# Reshaping a minibinder for an IS200/IS605 family transposase

The target was a bacterial IS200/IS605 family transposase, possibly a single domain of it.

Target sequence: MGYIHYGSHTVYDIQYHIVWTTKYRYKILHGKVAERLRELIRQGCEARNIKIVRGSIGKEHVHLLVSCPPNIAPSKLLQYLKGRSSKMLQEEFKELRQRYWGQHLWASGYFCRTVGTVTEETIKQYIENQDNGRDDETFKIVKD

Starting minibinder, 63 residues: QEDEEEIEEALSLIDIALETAREWFPDDPKLLREYERLYRRAVRAVRNNPPDFGFFRDDDDDE

Predicted starting complex, target first:
Amino acid sequence: MGYIHYGSHTVYDIQYHIVWTTKYRYKILHGKVAERLRELIRQGCEARNIKIVRGSIGKEHVHLLVSCPPNIAPSKLLQYLKGRSSKMLQEEFKELRQRYWGQHLWASGYFCRTVGTVTEETIKQYIENQDNGRDDETFKIVKD
Amino acid sequence: QEDEEEIEEALSLIDIALETAREWFPDDPKLLREYERLYRRAVRAVRNNPPDFGFFRDDDDDE
Repeated sequence: MGYIHYGSHTVYDIQYHIVWTTKYRYKILHGKVAERLRELIRQGCEARNIKIVRGSIGKEHVHLLVSCPPNIAPSKLLQYLKGRSSKMLQEEFKELRQRYWGQHLWASGYFCRTVGTVTEETIKQYIENQDNGRDDETFKIVKD
Repeated sequence: QEDEEEIEEALSLIDIALETAREWFPDDPKLLREYERLYRRAVRAVRNNPPDFGFFRDDDDDE
């Protein structure tokens, strides 16, 4: 339990809409690369008890809607997801390593916004799926 | 020029985020108007000062 107002308040998750892109906007996130990226993102979020409410992997960008405990900064989550996926994907896919020369796969900028009190109404769409980001419909890879 | 690249990157990210918000939150017009307001502010103001929220940069990478 993080430090919260003394006197018995319930800790609520905070939902964040996060978007980031590949460095140079190269359209590399397809096929096995996109599938592996989705696995790496799922692993990183699961290890931190962070729920993927929805997600989408486009060819040059990633969208996440995540639910985080209030003491976890989305910048720290994203730093981990970007760093690990850049390393693992370049180790596993020679084409990426050749294109990026072991440099960062991702651009340094990202979008992040709290979707706060709206999350209860947004969550009703998620509740209908009852998946924690493990269903292909909840965390999609955008095809051609 | 570095400021122009940052402006274009921020606009691109906010535009992409707005498209996704329309898909993910179709039943929340208040939220969508906030995304649209952010986008319009970004178009007008990004040359001077990027928005404080919605766009962020990583500082350094750890190897």

The site lay mostly on the target's strands, where hydrophobic V19, L65, F111 and V115 mixed with H17, H61, H63 and R113. The binder covered it with two helices, while its tail ran along target residues 108 to 112. All structures and binding verdicts here came from computation, not from experiments.

Each round mutated the parent sequence, meaning the best binder up to that point.

## Round 1

Mutating I to R at position 14 and F to M at position 25 sent computed binding far down. In the parent, I14 on the first helix had touched target F111, and loop residue F25 had covered target L65 and V115. The mutant could not be placed reliably. A charge beside an aromatic ring in a hydrophobic patch may have been costly, but neither mutation was tested alone.

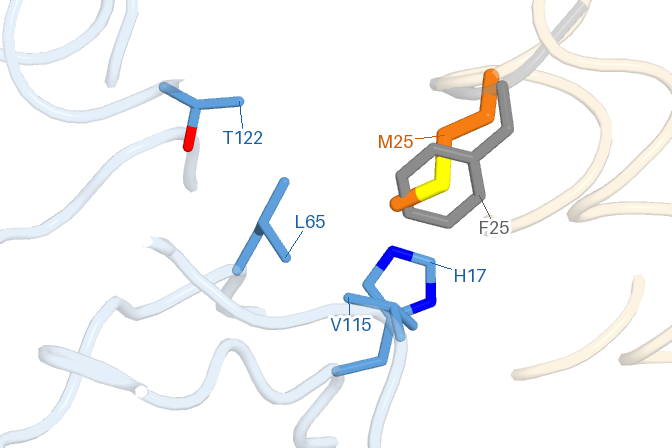
F to M at position 25 near target H17, L65, V115 and T122, with the old side chain gray, the new one orange and target residues blue. These views use one predicted model apiece and draw its polar contacts as dashes; the text goes by what most predictions agree on, which may be fewer bonds.

## Round 2

With E to G at position 23 and P to Q at position 26, the design underperformed in silico. Binder E23 had only grazed target R54, and P26 had no lasting contact, yet the binding mode became uncertain. Glycine may have loosened the first helix, or losing proline the following loop.

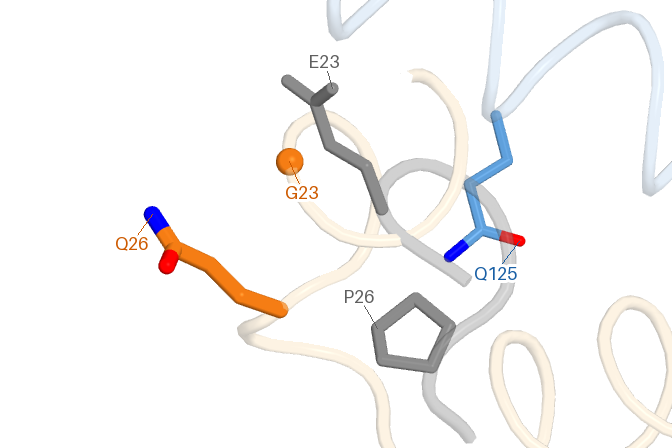
E to G at position 23 and P to Q at position 26, with target Q125.

## Round 3

Changing E to N at position 9 and D to T at position 61 left computed binding about level. Binder N9 traded a hydrogen bond to the target's G109 backbone for bonds to target T21 and the S108 backbone. In the tail, T61 lost the bond to target H104, and neighboring bonds shifted. Gains and losses apparently cancelled, and the parent sequence stayed.

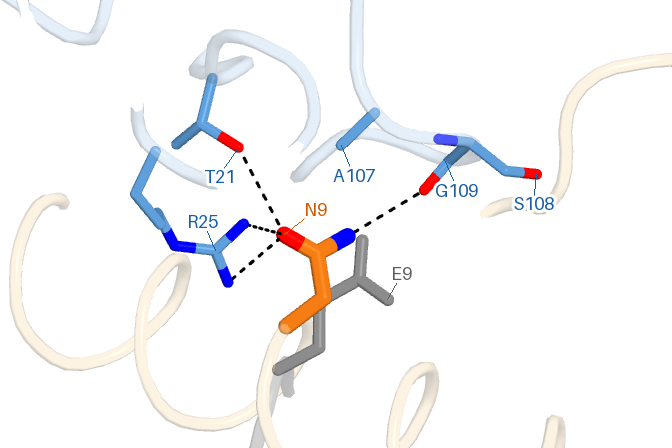
E to N at position 9, with target T21, R25, S108 and G109.

## Round 4

A to Q at position 17, paired with W to Y at position 24, was far inferior by the score. On the first helix, A17 had sat against target F111, while W24 had spanned target H17, R54, G55, H63, L64 and L65. No dependable complex emerged. Glutamine was perhaps too long and polar for its spot, and tyrosine too small to replace the indole.

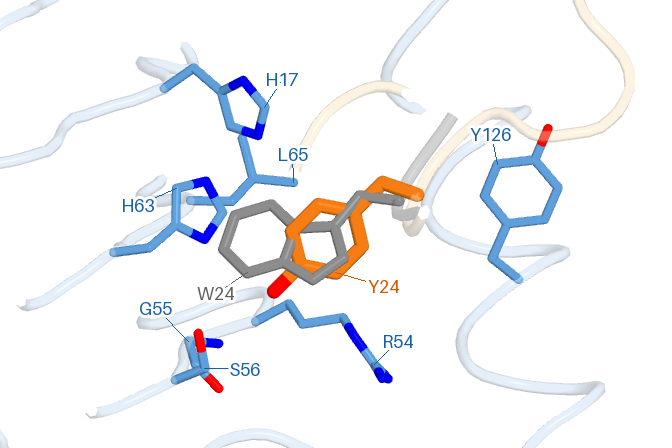
W to Y at position 24, with target H17, R54, H63 and L65.

## Round 5

Computed binding went up with I to L at position 16 and E to Q at position 63, and both entered the parent sequence. Binder L16 kept isoleucine's packing against target V19 and H61 but gave up target H63. The binder's last residue made no steady contact in either form. Contacts did not explain the gain, though leucine's greater helix preference or a less acidic tail might.

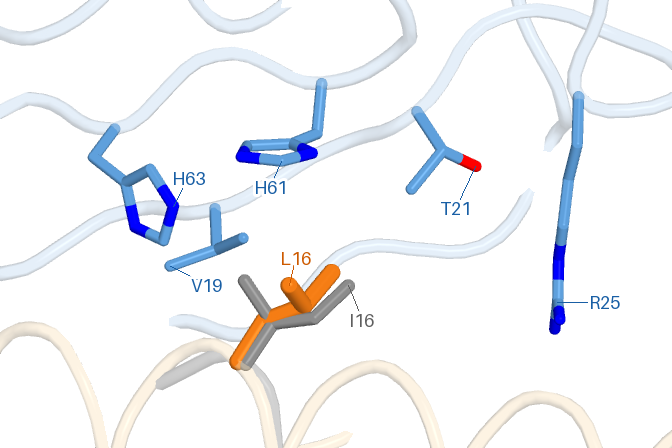
I to L at position 16, with target V19, H61 and H63.

## Round 6

The variant carrying Y to E at position 35 and F to S at position 55 underperformed badly in silico. Y35, on the second helix, had hydrogen-bonded to target H17 and nestled among target F111, R113 and V115. Tail residue F55 had rested on target G109. The mutant's placement was unresolved, plausibly because a carboxylate could not supply tyrosine's broad ring surface, although the tail mutation may have contributed.

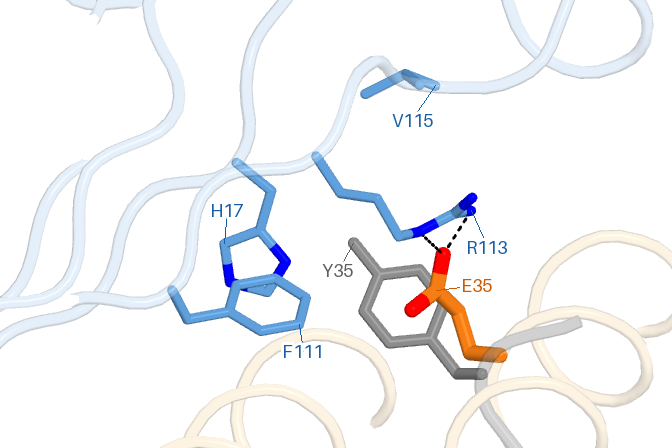
Y to E at position 35, with target H17, F111, R113 and V115.

## Round 7

E to H at position 34 and F to I at position 55 brought computed binding down. Binder H34 still leaned on target R113, but a hydrogen bond replaced glutamate's salt bridge. Binder I55 touched target F111 instead of G109. Losing the charge pair was a reasonable, unisolated explanation.

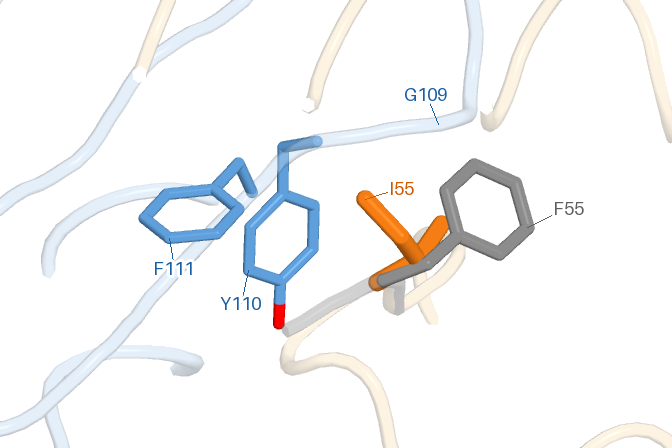
F to I at position 55, with target G109, Y110 and F111.

## Round 8

By the score, L to N at position 16 with W to F at position 24 was inferior. Binder N16 left target V19 and lay against H61 and H63. Binder F24 held target H17, R54 and L65 but no longer reached G55, H63 or L64. Binder I14 and L31 also lost their packing, despite new contacts from L13 and T20. The reduced hydrophobic surface probably seated the helices less well.

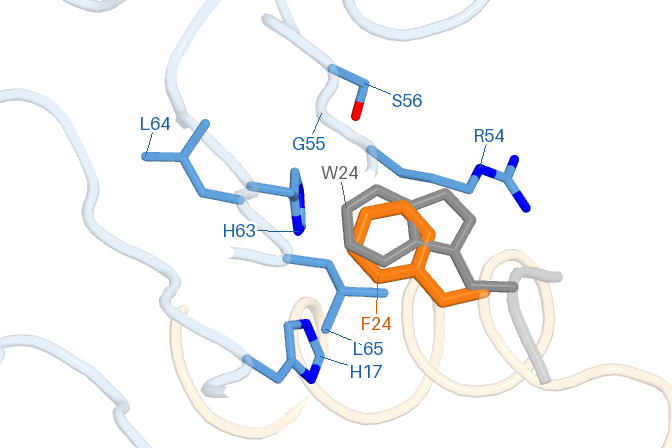
W to F at position 24, with target H17, R54, G55, H63, L64 and L65.

## Round 9

Together, D to E at position 15 and R to F at position 57 outperformed the parent sequence in silico and were kept. Position 15 had no stable target contact before or after. In the tail, F57 gave up arginine's hydrogen bond to target S108 and merely brushed Y110 and C112. The contacts offered no clear cause, though glutamate generally suits a helix better than aspartate.

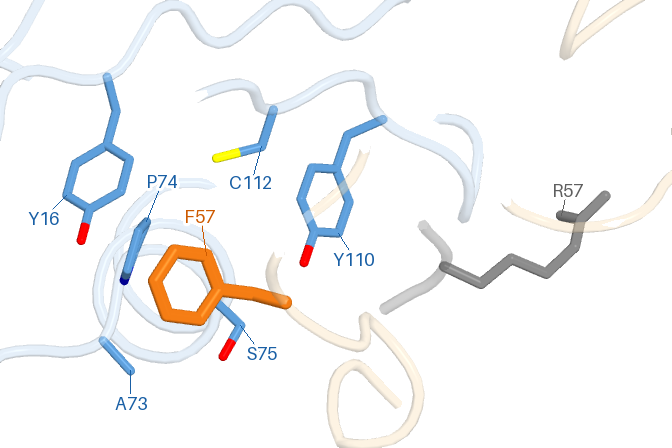
R to F at position 57 near target Y110 and C112, with the old binder overlaid on the new pose.

## Round 10

After S to T at position 12 and D to S at position 59, computed binding rose, giving a new parent sequence. Binder S12 had hydrogen-bonded to target R25, whereas T12 only skimmed it. Position 59 had no regular partner either way. The gain could not be traced to an added contact.

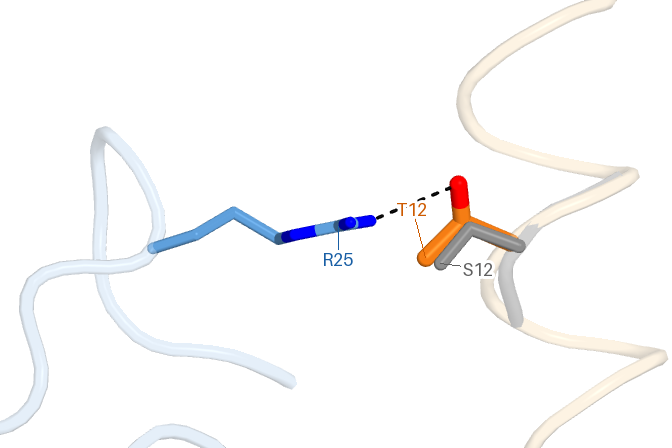
S to T at position 12, with target R25.

## Round 11

L to R at position 16 and F to Q at position 25 drove computed binding sharply down. Binder L16 had covered target V19 and H61, and binder F25 had covered target L65 and V115. The mutant had no trustworthy bound arrangement. Charged or polar groups presumably made poor partners for these largely nonpolar patches.

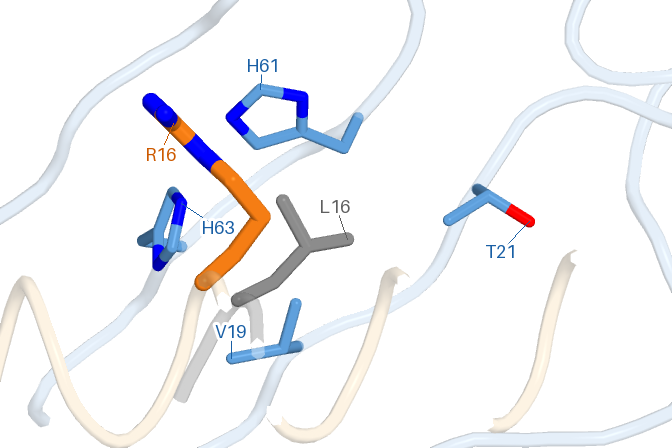
L to R at position 16, with target V19, T21, H61 and H63.

## Round 12

Introducing T to W at position 12 and A to V at position 17 gave a design inferior by the score. Where threonine had hardly reached target R25, W12 spread over target T21, R25, E60 and H61. Binder V17 added target V19 to its F111 contact, but binder I14 lost F111. The extra bulk may have displaced the helix, so more contact need not mean a better fit.

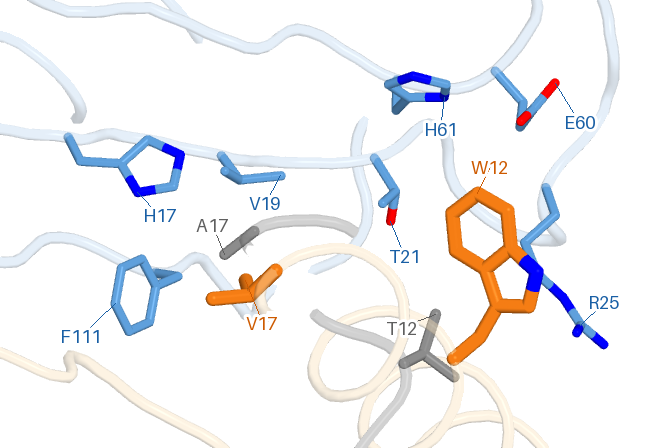
T to W at position 12 and A to V at position 17, with target V19, R25, H61 and F111.

## Round 13

The combination of E to G at position 23 and L to M at position 31 underperformed in silico. Binder G23 still grazed target R54, and M31 retained leucine's contact with target V115. Binder Y35 lost V115, while W24 gained a backbone hydrogen bond with target R54. Both designs containing G23 had fallen behind, consistent with a helix penalty, though glycine was never tested alone.

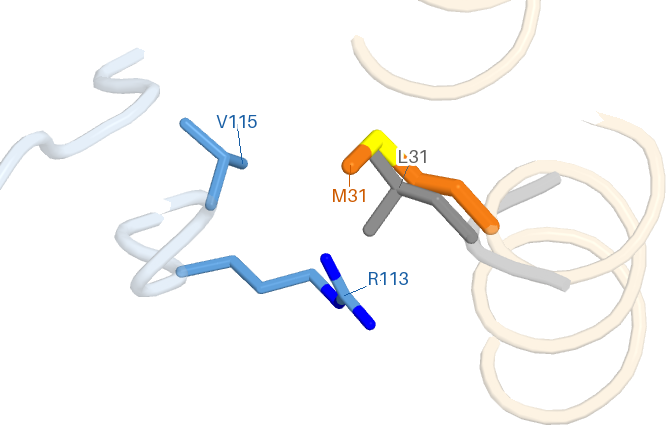
L to M at position 31, with target R113 and V115.

## Round 14

Computed binding fell with E to S at position 9 and L to F at position 13. Binder S9 lost the hydrogen bond to the target's G109 backbone. Binder F13 kept target W20 and Y110 and added T21, G109 and F111, but left V19. Either the missing bond or an awkward fit of the ring could have been responsible.

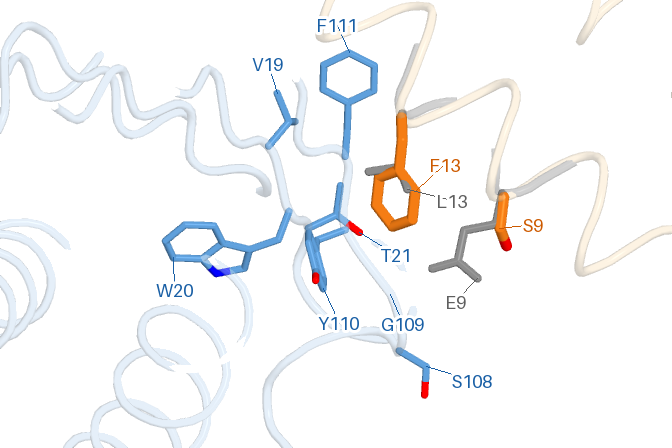
E to S at position 9 and L to F at position 13, with target V19, W20, G109 and Y110.

## Round 15

W to S at position 24 plus Y to M at position 35 proved greatly inferior by the score. Both parent rings had bordered target H17, with W24 extending to target L65 and Y35 to target F111. Without them, no convincing complex was predicted, suggesting that one or both served as anchors.

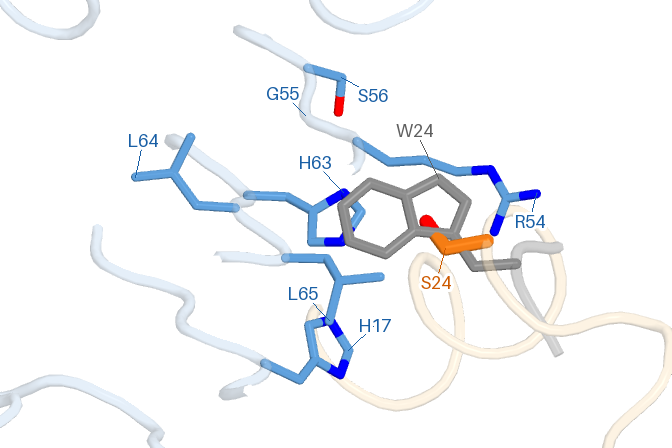
W to S at position 24, with target H17, R54, H63 and L65.

## Round 16

The design with L to G at position 13 and D to N at position 52 heavily underperformed in silico. Binder L13 had pressed against target V19, W20 and Y110, while G13 made only glancing contact with V19 and F111. Position 52 lacked steady contacts in both. Glycine likely left a cavity and weakened the helix.

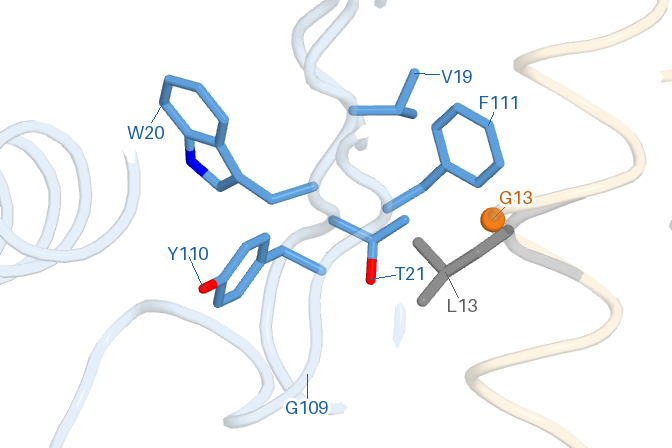
L to G at position 13, with target V19, W20, Y110 and F111.

## Round 17

With E to R at position 4 and F to D at position 55, computed binding went up, and both mutations were retained. Neither position held a steady target contact before or after, since F55 had by then lost its hold on target G109. Altered charge distribution or one less exposed hydrophobic group might have helped, but the contacts could not say.

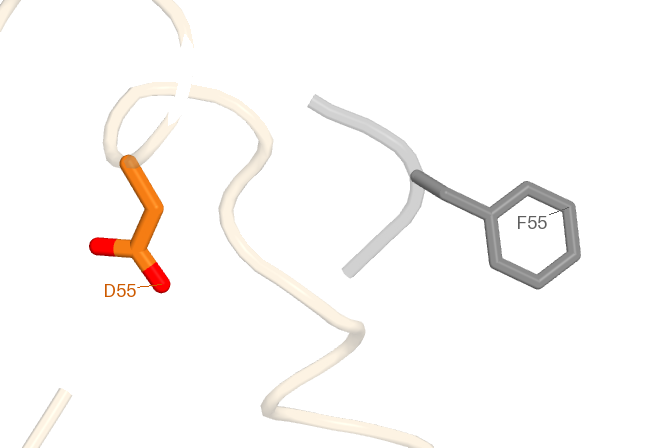
F to D at position 55, with the old binder overlaid on the new pose and no target residue near enough to draw.

## What the predictions favored

The best design came from round 17 and also carried the mutations of rounds 5, 9 and 10. It far outperformed the start in silico, with a confidently predicted interface.

Final sequence: QEDREEIEEALTLIELALETAREWFPDDPKLLREYERLYRRAVRAVRNNPPDFGDFFDSDDDQ

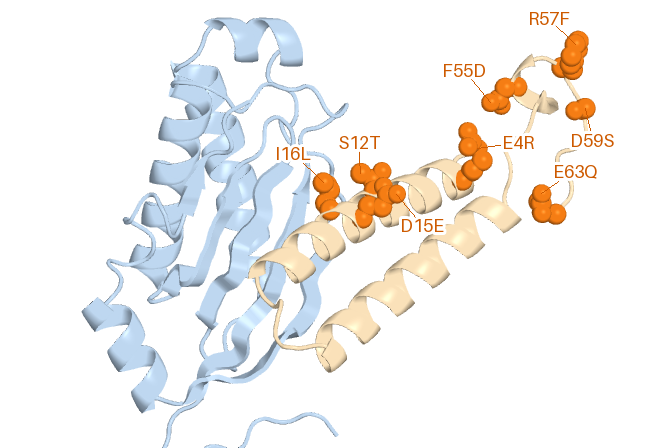
The final complex, with the target pale blue, the binder pale orange and side chains that differ from the start as orange spheres.

The predictions favored aromatic residues at the binder's core contacts: W24 across target H17, R54 and H63 to L65, F25 over target L65 and V115, and Y35 between target H17 and F111. Around them, they favored leucines at 13 and 16 on target V19, aliphatic I14, L38 and a small A17 on target F111, and L31 on target V115. Binder T20 hydrogen-bonded to target H63, acidic E34 paired with target R113, and a compact T12 lay against target R25.

Improvements came from conservative changes at the interface and changes outside its core, and the tail's early contacts were absent from the final model. Because mutations came in pairs, individual effects remained inferences. Still, the predictions argued against shrinking the aromatics, putting charged or polar groups on the hydrophobic patches, adding much bulk at 12, 13 or 17, removing the salt bridge, or placing glycine in the first helix.